# Fitting a helical minibinder to an acetyltransferase surface

A surface that mixes greasy and charged groups poses an awkward chemical problem. A binder has to cover the nonpolar patches while finding partners for the polar groups it pulls away from water. The site studied here, on an N-acetyltransferase domain-containing protein from Actinomycetota, offered such a mixture: aromatic rings, a proline, exposed loop backbone, and both acidic and basic side chains.

Target sequence: MIRIAVRRFPLLTVSTPRLHVRRLIEADAAAVAGILVDKQVQRWLPFSAGFDRAEGLAWCTELADERRDAGAGDHYGVVRREDDRLVGCVWAKRTDWAARATELSCAVAADARGFGLAAEALDALTVALVLEHGFHRVEVRVAPGNLASRRVVEKAGFTYEGLMRDAGFTHSGRVDLEVWSMVAADLR

Starting minibinder, 64 residues: MSEEDWELLEIVQRAFKEVARKERRYRAEAERSGRKSSPELRRAEELLRILTRIGFRLYERLGF

Predicted starting complex, target first:
């Protein structure tokens, strides 16, 4: 007899010297839409062309709640402490509770890129997931052509594990995905 | 199969935008009438929830 237990994804809030990383809220909808409508984000991720405020609201509320309640992940806002501006999104997905593993994705506002904020947010969330919430493994998957994302995972201290051929989907077709990870042993 | 999921995601995203536009219109009409809701608004809200759930499952299948 196989017993399946469904767990809600844990609620997380983390702070860094420059950032608050917290669950997205309804008020974030316009800022989220501005981040996810960006052409560089849409080049690699399946967000609709002309991603708008209504879609941003769903991302901050119903979609986040569905993912959390299913135990599959959650959606976070990256808030810059200097000016309280939402400068990015991070979300957890594809959680495997038996393996205690999850995956993170990130998008940063165009004018906030290049300051290491994505790496800072990914590292802080990963540390909290592993050290405070019992995760053993956190993955980030990066298309080889997405050089900015590769630099982010390198800076955040993730380890390259290999290439999954034809594993990703973009508006322009299928792509390979690099697998990067941080595991519990890496943090002690 | 994954290409079909991608095409379905695009259809769902377009439908969501259309229903969201109607929801905003119906909400404004209810407010002008001094009401908290209406049958049209409730239907639009339900359709948005359905489209969100379908979109979520497609995101999962596509790895996002």
């Amino acid at each position: 007899m196989i017993r399946i237990a469904v767990r809600r994804f844990p609620l997380l809030t983390v702070s860094t010297p420059r950032l608050h990383v917290r669950r997205l809220i309804e008020a974030d909808a316009a800022a989220v839409a501005g981040i996810l409508v960006d052409k560089q984000v849409q080049r690699w991720l399946p967000f609709s062309a002309g991603f708008d405020r209504a879609e941003g609201l769903a991302w901050c509320t119903e979609l986040a709640d569905e993912r959390r309640d299913a135990g599959a992940g959650d959606h976070y806002g990256v808030v810059r402490r200097e000016d309280d501006r939402l400068v990015g999104c991070v979300w957890a997905k594809r959680t495997d509770w038996a393996a205690r593993a999850t995956e993170l994705s990130c998008a940063v506002a165009a004018d906030a890129r290049g300051f290491g904020l994505a790496a800072e947010a990914l590292d802080a969330l990963t540390v909290a997931l592993v050290l405070e919430h019992g995760f053993h493994r956190v993955e980030v998957r990066v298309a080889p052509g997405n050089l900015a994302s590769r630099r982010v995972v390198e800076k955040a201290g993730f380890t390259y594990e290999g290439l999954m051929r034809d594993a990703g989907f973009t508006h322009s077709g299928r792509v390979d995905l690099e697998v990067w990870s941080m595991v519990a042993a890496d943090l002690r | 199969m994954s290409e079909e999921d991608w095409e379905l995601l695009e259809i769902v995203q377009r439908a969501f935008k259309e229903v969201a536009r109607k929801e905003r219109r119906y909400r404004a009409e209810a407010e002008r009438s001094g009401r908290k809701s209406s049958p049209e608004l409730r239907r639009a809200e339900e359709l948005l929830r359905i489209l969100t759930r379908i979109g979520f499952r497609l995101y999962e299948r596509l790895g996002f």

All structures, and all verdicts on whether binding went up, went down or held steady, came from computation rather than experiment.

The binder met the target with two helices and a short C-terminal loop. Helix 1 ran past target F169 to H171 and along the loop from P46 to G50, while helix 2 faced the target helix bearing E62, L63, E66 and R67. Each candidate carried one substitution and was compared with the baseline, the best design up to that point.

## 1. K17T

The K17T substitution in helix 1 reduced predicted binding. The binder's lysine had hydrogen-bonded to the backbone of target A49 and G50 and formed a salt bridge with target E55. Threonine, short and uncharged, only grazed target S48 and G50. Other contacts shifted in both directions, but losing the lysine's polar interactions was the likeliest cause. The baseline kept K17.

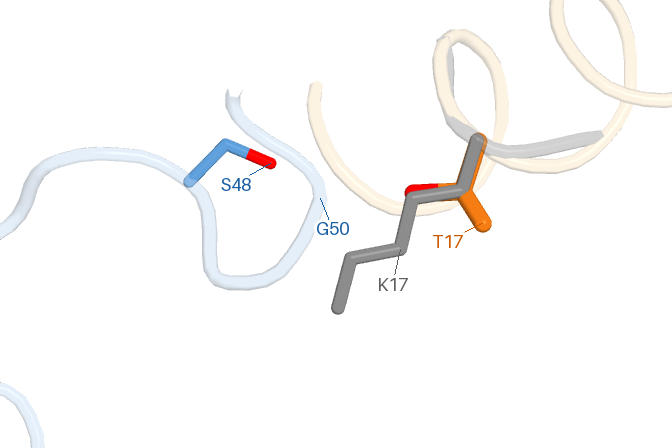
K17T beside target S48 and G50, with the old binder laid onto the new pose; in close-ups the old side chain is gray, the new one orange and target residues blue. These views use one predicted model apiece and draw its polar contacts as dashes; some don't hold up in repeat predictions, and the text doesn't count them.

## 2. F56Y

With F56Y in helix 2, predicted affinity rose. Both rings rested against target E66 and R67, and elsewhere binder K17 gained a hydrogen bond to target S48. Tyrosine keeps the aromatic surface and adds a hydroxyl, which may suit these charged surroundings better. No hydrogen bond from that hydroxyl appeared, however, so the explanation was tentative. Y56 was carried forward.

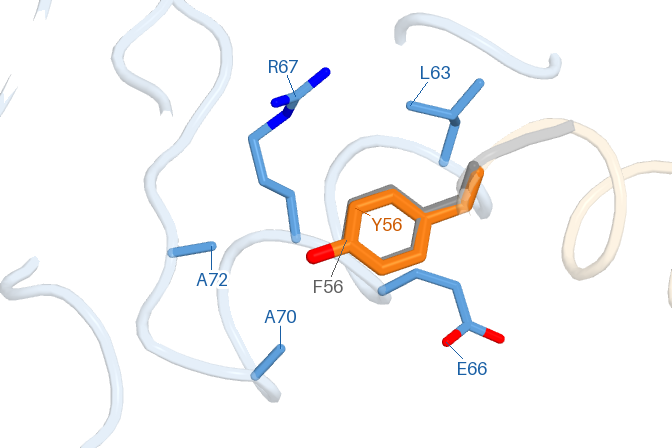
F56Y with target L63, E66, R67, A70 and A72.

## 3. E10M

Predicted binding was improved by E10M in helix 1. The glutamate had made only marginal contact with target H171, whereas methionine settled against it. Neighboring binder L9 also came into contact with target P46. A flexible, nonpolar side chain can fit against a histidine ring without the cost of stripping water from a carboxylate, which plausibly explained the gain. The baseline now held M10 and Y56.

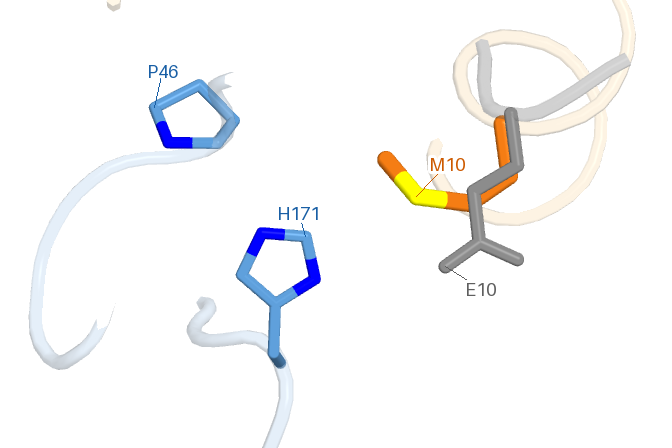
E10M near target P46 and H171.

## 4. K17R

Predicted affinity fell with K17R in helix 1. Arginine preserved the salt bridge to target E55 and the hydrogen bond to the A49 backbone. It also hydrogen-bonded to target S48 and lay against G50 and D52, while binder M10, Q13 and Y59 picked up contacts.

The lysine's hydrogen bond to the target G50 backbone was missing, though. A compact ammonium group may fit this loop better than a broad guanidinium, although the contacts alone did not settle the matter. Conserving the charge was not enough, and lysine stayed.

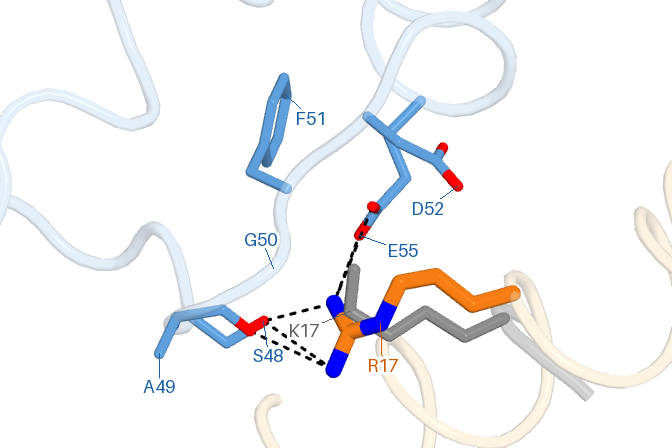
K17R alongside target residues S48 to D52 and E55.

## 5. F64V

At the binder's C terminus, F64V caused a large decrease in predicted affinity. Phenylalanine had nestled against target L45, P46 and F169, with its backbone hydrogen-bonded to target R67. Valine kept that bond and touched P46 and F47, but no longer reached L45 or F169. Binder Y59 traded target P46 for F47, and binder E60 gained a salt bridge with R67. Valine was probably too small to fill the space the ring had occupied, and the candidate was dropped.

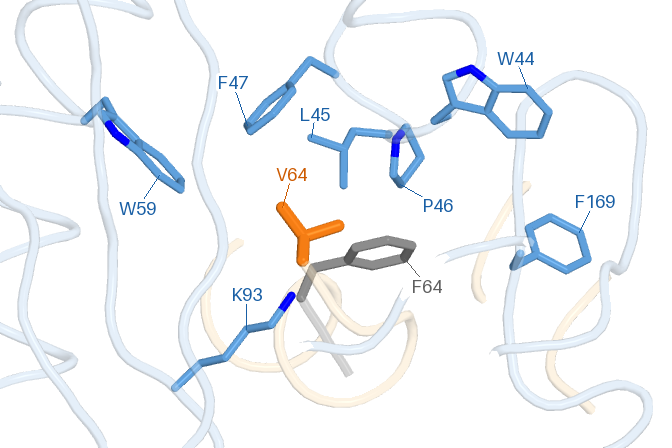
F64V among target W44, L45, P46, F47, W59, K93 and F169.

## 6. W6F

The helix 1 substitution W6F was expected to reduce affinity sharply. Phenylalanine touched the same target residues as tryptophan had: P46, F169, T170 and H171. Farther away, binder M10 gained contact with target P46, binder Y59 lost it, and K17 lost its hydrogen bond to the target G50 backbone. The larger indole may have covered the patch more fully and helped seat the rest of the binder. W6 was retained.

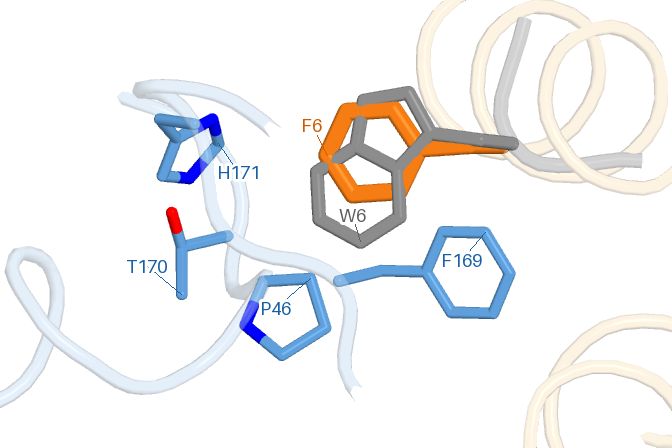
W6F against target P46, F169, T170 and H171.

## 7. E3M

Near the start of helix 1, E3M greatly reduced predicted binding. The glutamate had formed a salt bridge with target R174, while methionine found no lasting partner. Binder L9 also lost its contact with target P46. The ion pair probably helped hold this end of the helix in place, so E3 stayed. The same chemical swap had helped at binder position 10, but there the glutamate had no salt bridge to give up.

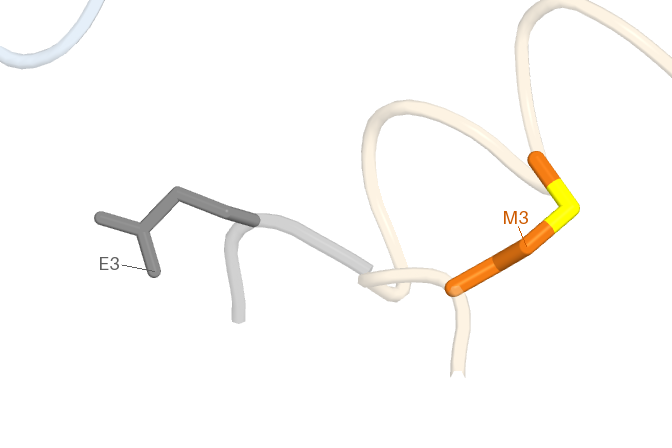
E3M, with the old binder laid onto the new pose and no target residue close enough to be drawn.

## 8. Y59F

Predicted affinity fell steeply with Y59F in helix 2. The binder's tyrosine had lain against target P46, W59 and L63. Phenylalanine kept P46 and W59 but exchanged L63 for F47, and binder F16 lost touch with target A58. A new salt bridge from binder R24 to target D52 and a backbone hydrogen bond from binder F64 to target W91 did not compensate.

The tyrosine hydroxyl had shown no hydrogen bond to the target, so the size of the loss was hard to explain. It may have helped position the ring. The baseline kept Y59.

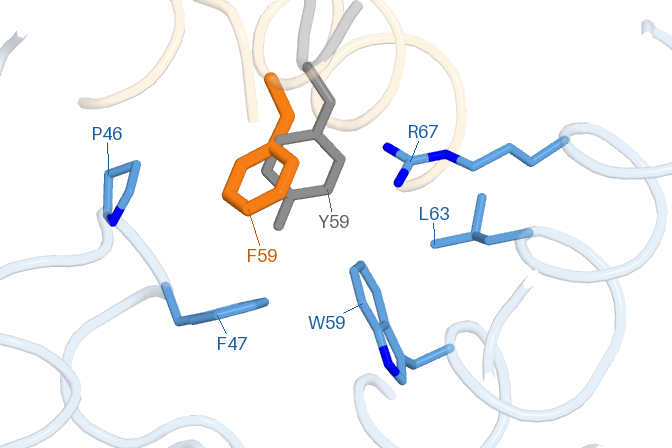
Y59F with target P46, F47, W59, L63 and R67.

## 9. S2P

The S2P substitution, at the N-terminal end of helix 1, decreased predicted affinity. Serine and proline both touched target F169, and no other contact changed, leaving the interface with no explanation to offer. Serine often caps the start of a helix, and replacing it with rigid proline might have altered the first turn. The serine was kept.

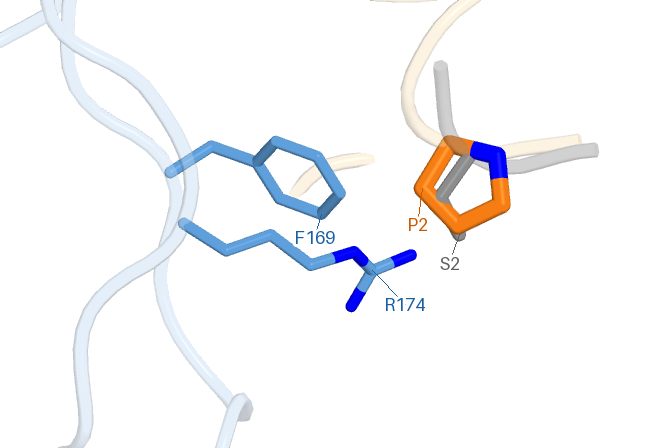
S2P near target F169 and R174.

## 10. Y59M

Predicted binding was greatly reduced by Y59M in helix 2. Methionine touched target P46 and F47, but gave up the tyrosine's contacts with target W59 and L63. Losses spread across both helices: binder F16 left target A58, K17 no longer lay against E55, and Y56 left E66.

Both replacements at this position had shifted toward target F47 and away from L63. That suggested tyrosine's particular shape helped seat the binder in a way that hydrophobicity alone could not. Y59 remained.

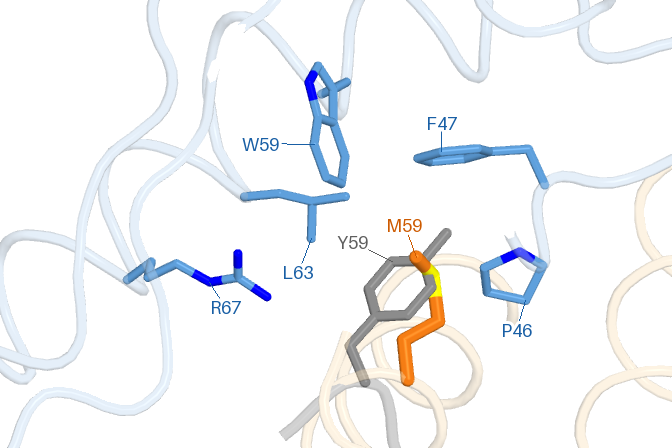
Y59M with target P46, F47, W59, L63 and R67.

## 11. K17W

With K17W in helix 1, predicted affinity dropped sharply. The model could not place this candidate reliably, so its contacts could not be interpreted. Tryptophan is bulky and neutral, and could not reproduce the lysine's salt bridge with target E55. Together with threonine and arginine, it pointed to a position that needed both positive charge and a slender shape. The baseline was unchanged.

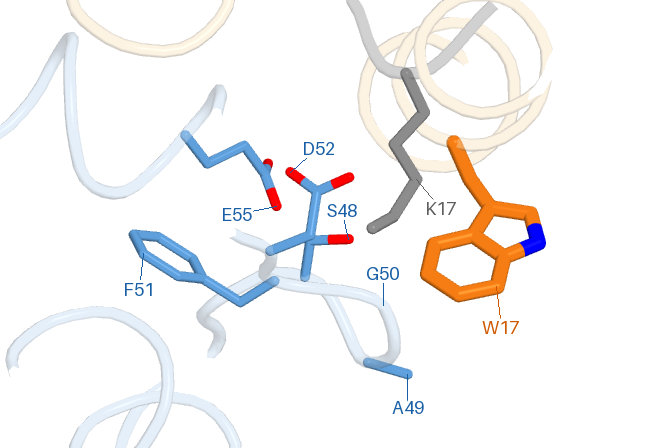
K17W by target residues S48 to D52 and E55.

## 12. G63A

In the C-terminal loop, G63A was expected to reduce affinity by a large margin. The binder's glycine had made a backbone hydrogen bond to target K93, and the alanine candidate yielded no trustworthy binding arrangement. Glycine can adopt backbone angles that are costly for other residues. The added methyl may have disturbed the turn that presents binder F64, or crowded the target. G63 was retained.

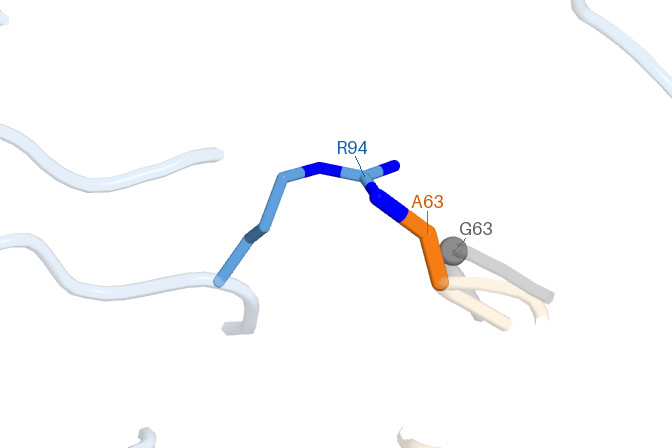
G63A next to target R94.

## 13. F64D

A large fall in predicted affinity followed F64D at the C terminus. The ring that had contacted target L45, P46 and F169 became a short, charged side chain, and the position of the binder became uncertain. Placing a carboxylate among those nonpolar groups would probably be costly. With valine also disfavored, this spot appeared to need both size and hydrophobicity. F64 stayed.

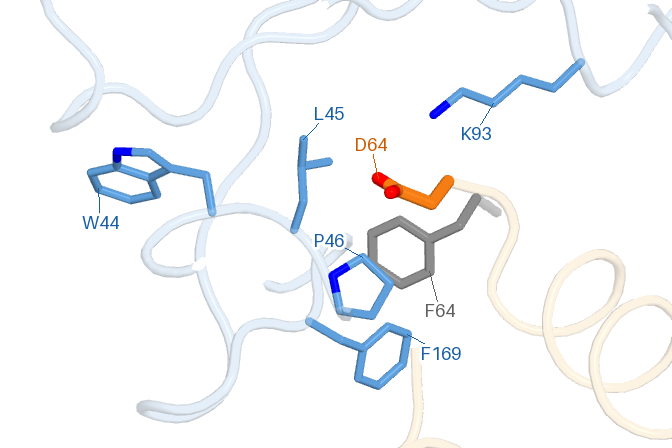
F64D laid onto the earlier design's pose, with target W44, L45, P46, K93 and F169.

## 14. I50A

Predicted binding was essentially unchanged by I50A in helix 2. Neither isoleucine nor alanine made sustained contact with the target. Alanine is also comfortable in a helix, which may explain why the smaller side chain was tolerated. With no clear gain, the baseline kept I50.

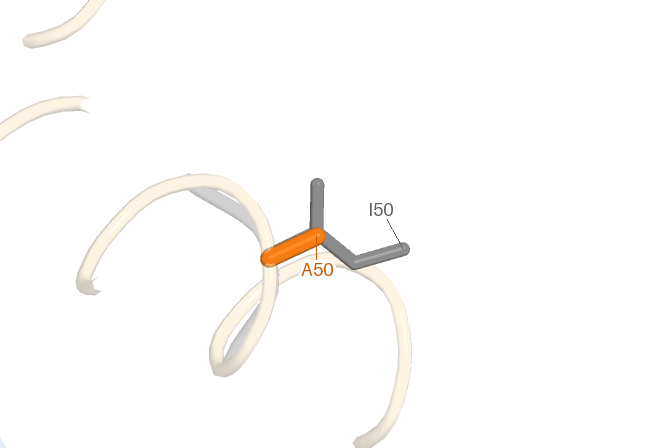
I50A, with no target residue near enough to be drawn.

## 15. L48Q

Predicted affinity decreased with L48Q in helix 2. Leucine and glutamine each only brushed target E62, so the contacts did not account for the result. Leucine may have supported the binder's own helix or internal packing better. The substitution was not adopted.

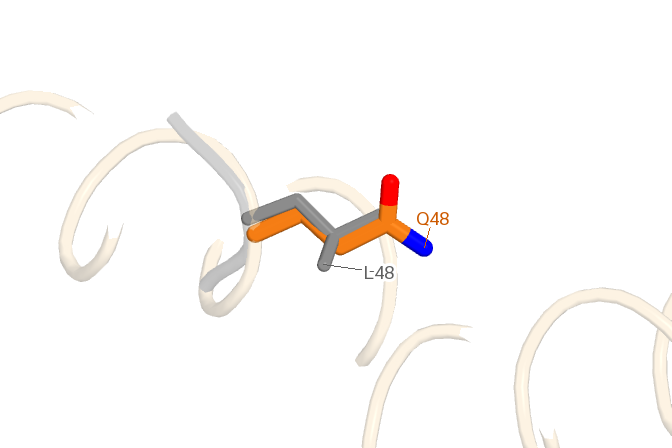
L48Q, with no target residue within drawing range.

## What the predictions favor at this site

The best design combined F56Y and E10M. Its predicted binding was greatly improved over the start, and its interface was modelled with confidence.

Final sequence: MSEEDWELLMIVQRAFKEVARKERRYRAEAERSGRKSSPELRRAEELLRILTRIGYRLYERLGF

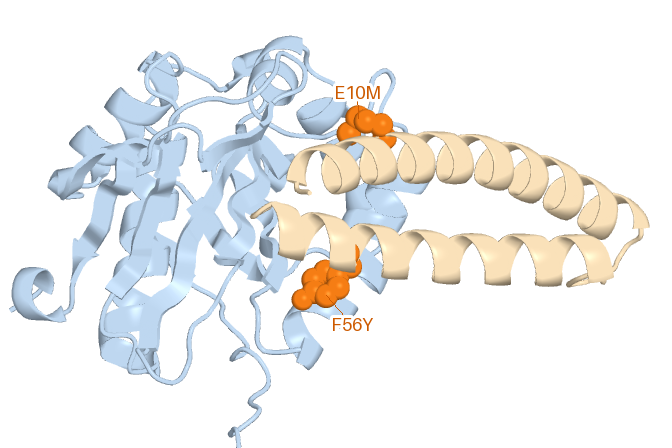
The whole final complex, with the target pale blue, the binder pale orange and the side chains that differ from the start as orange spheres.

The predictions favored large aromatic residues around target P46: tryptophan at binder position 6 and phenylalanine at 64, both also reaching target F169, and tyrosine at 59, reaching target W59 and L63. Methionine at binder position 10 suited target H171, and tyrosine at 56 suited the surface formed by target L63, E66 and R67.

Around these, they favored specific polar partners: binder E3 for target R174, and binder K17 for target E55 and the backbone of A49 and G50. Binder Q13, F16, T52 and R53 also contributed contacts, but were never varied. Glycine was preferred at binder position 63, as were serine at 2 and leucine at 48, for less evident reasons.

The predictions argued against shrinking the aromatic anchors, putting a charge at binder position 64, enlarging G63, or removing the salt bridges at binder positions 3 and 17. Even conservative substitutions such as W6F, Y59F and K17R lowered predicted affinity, so this target appeared to want the right side-chain shape as well as the right chemical class.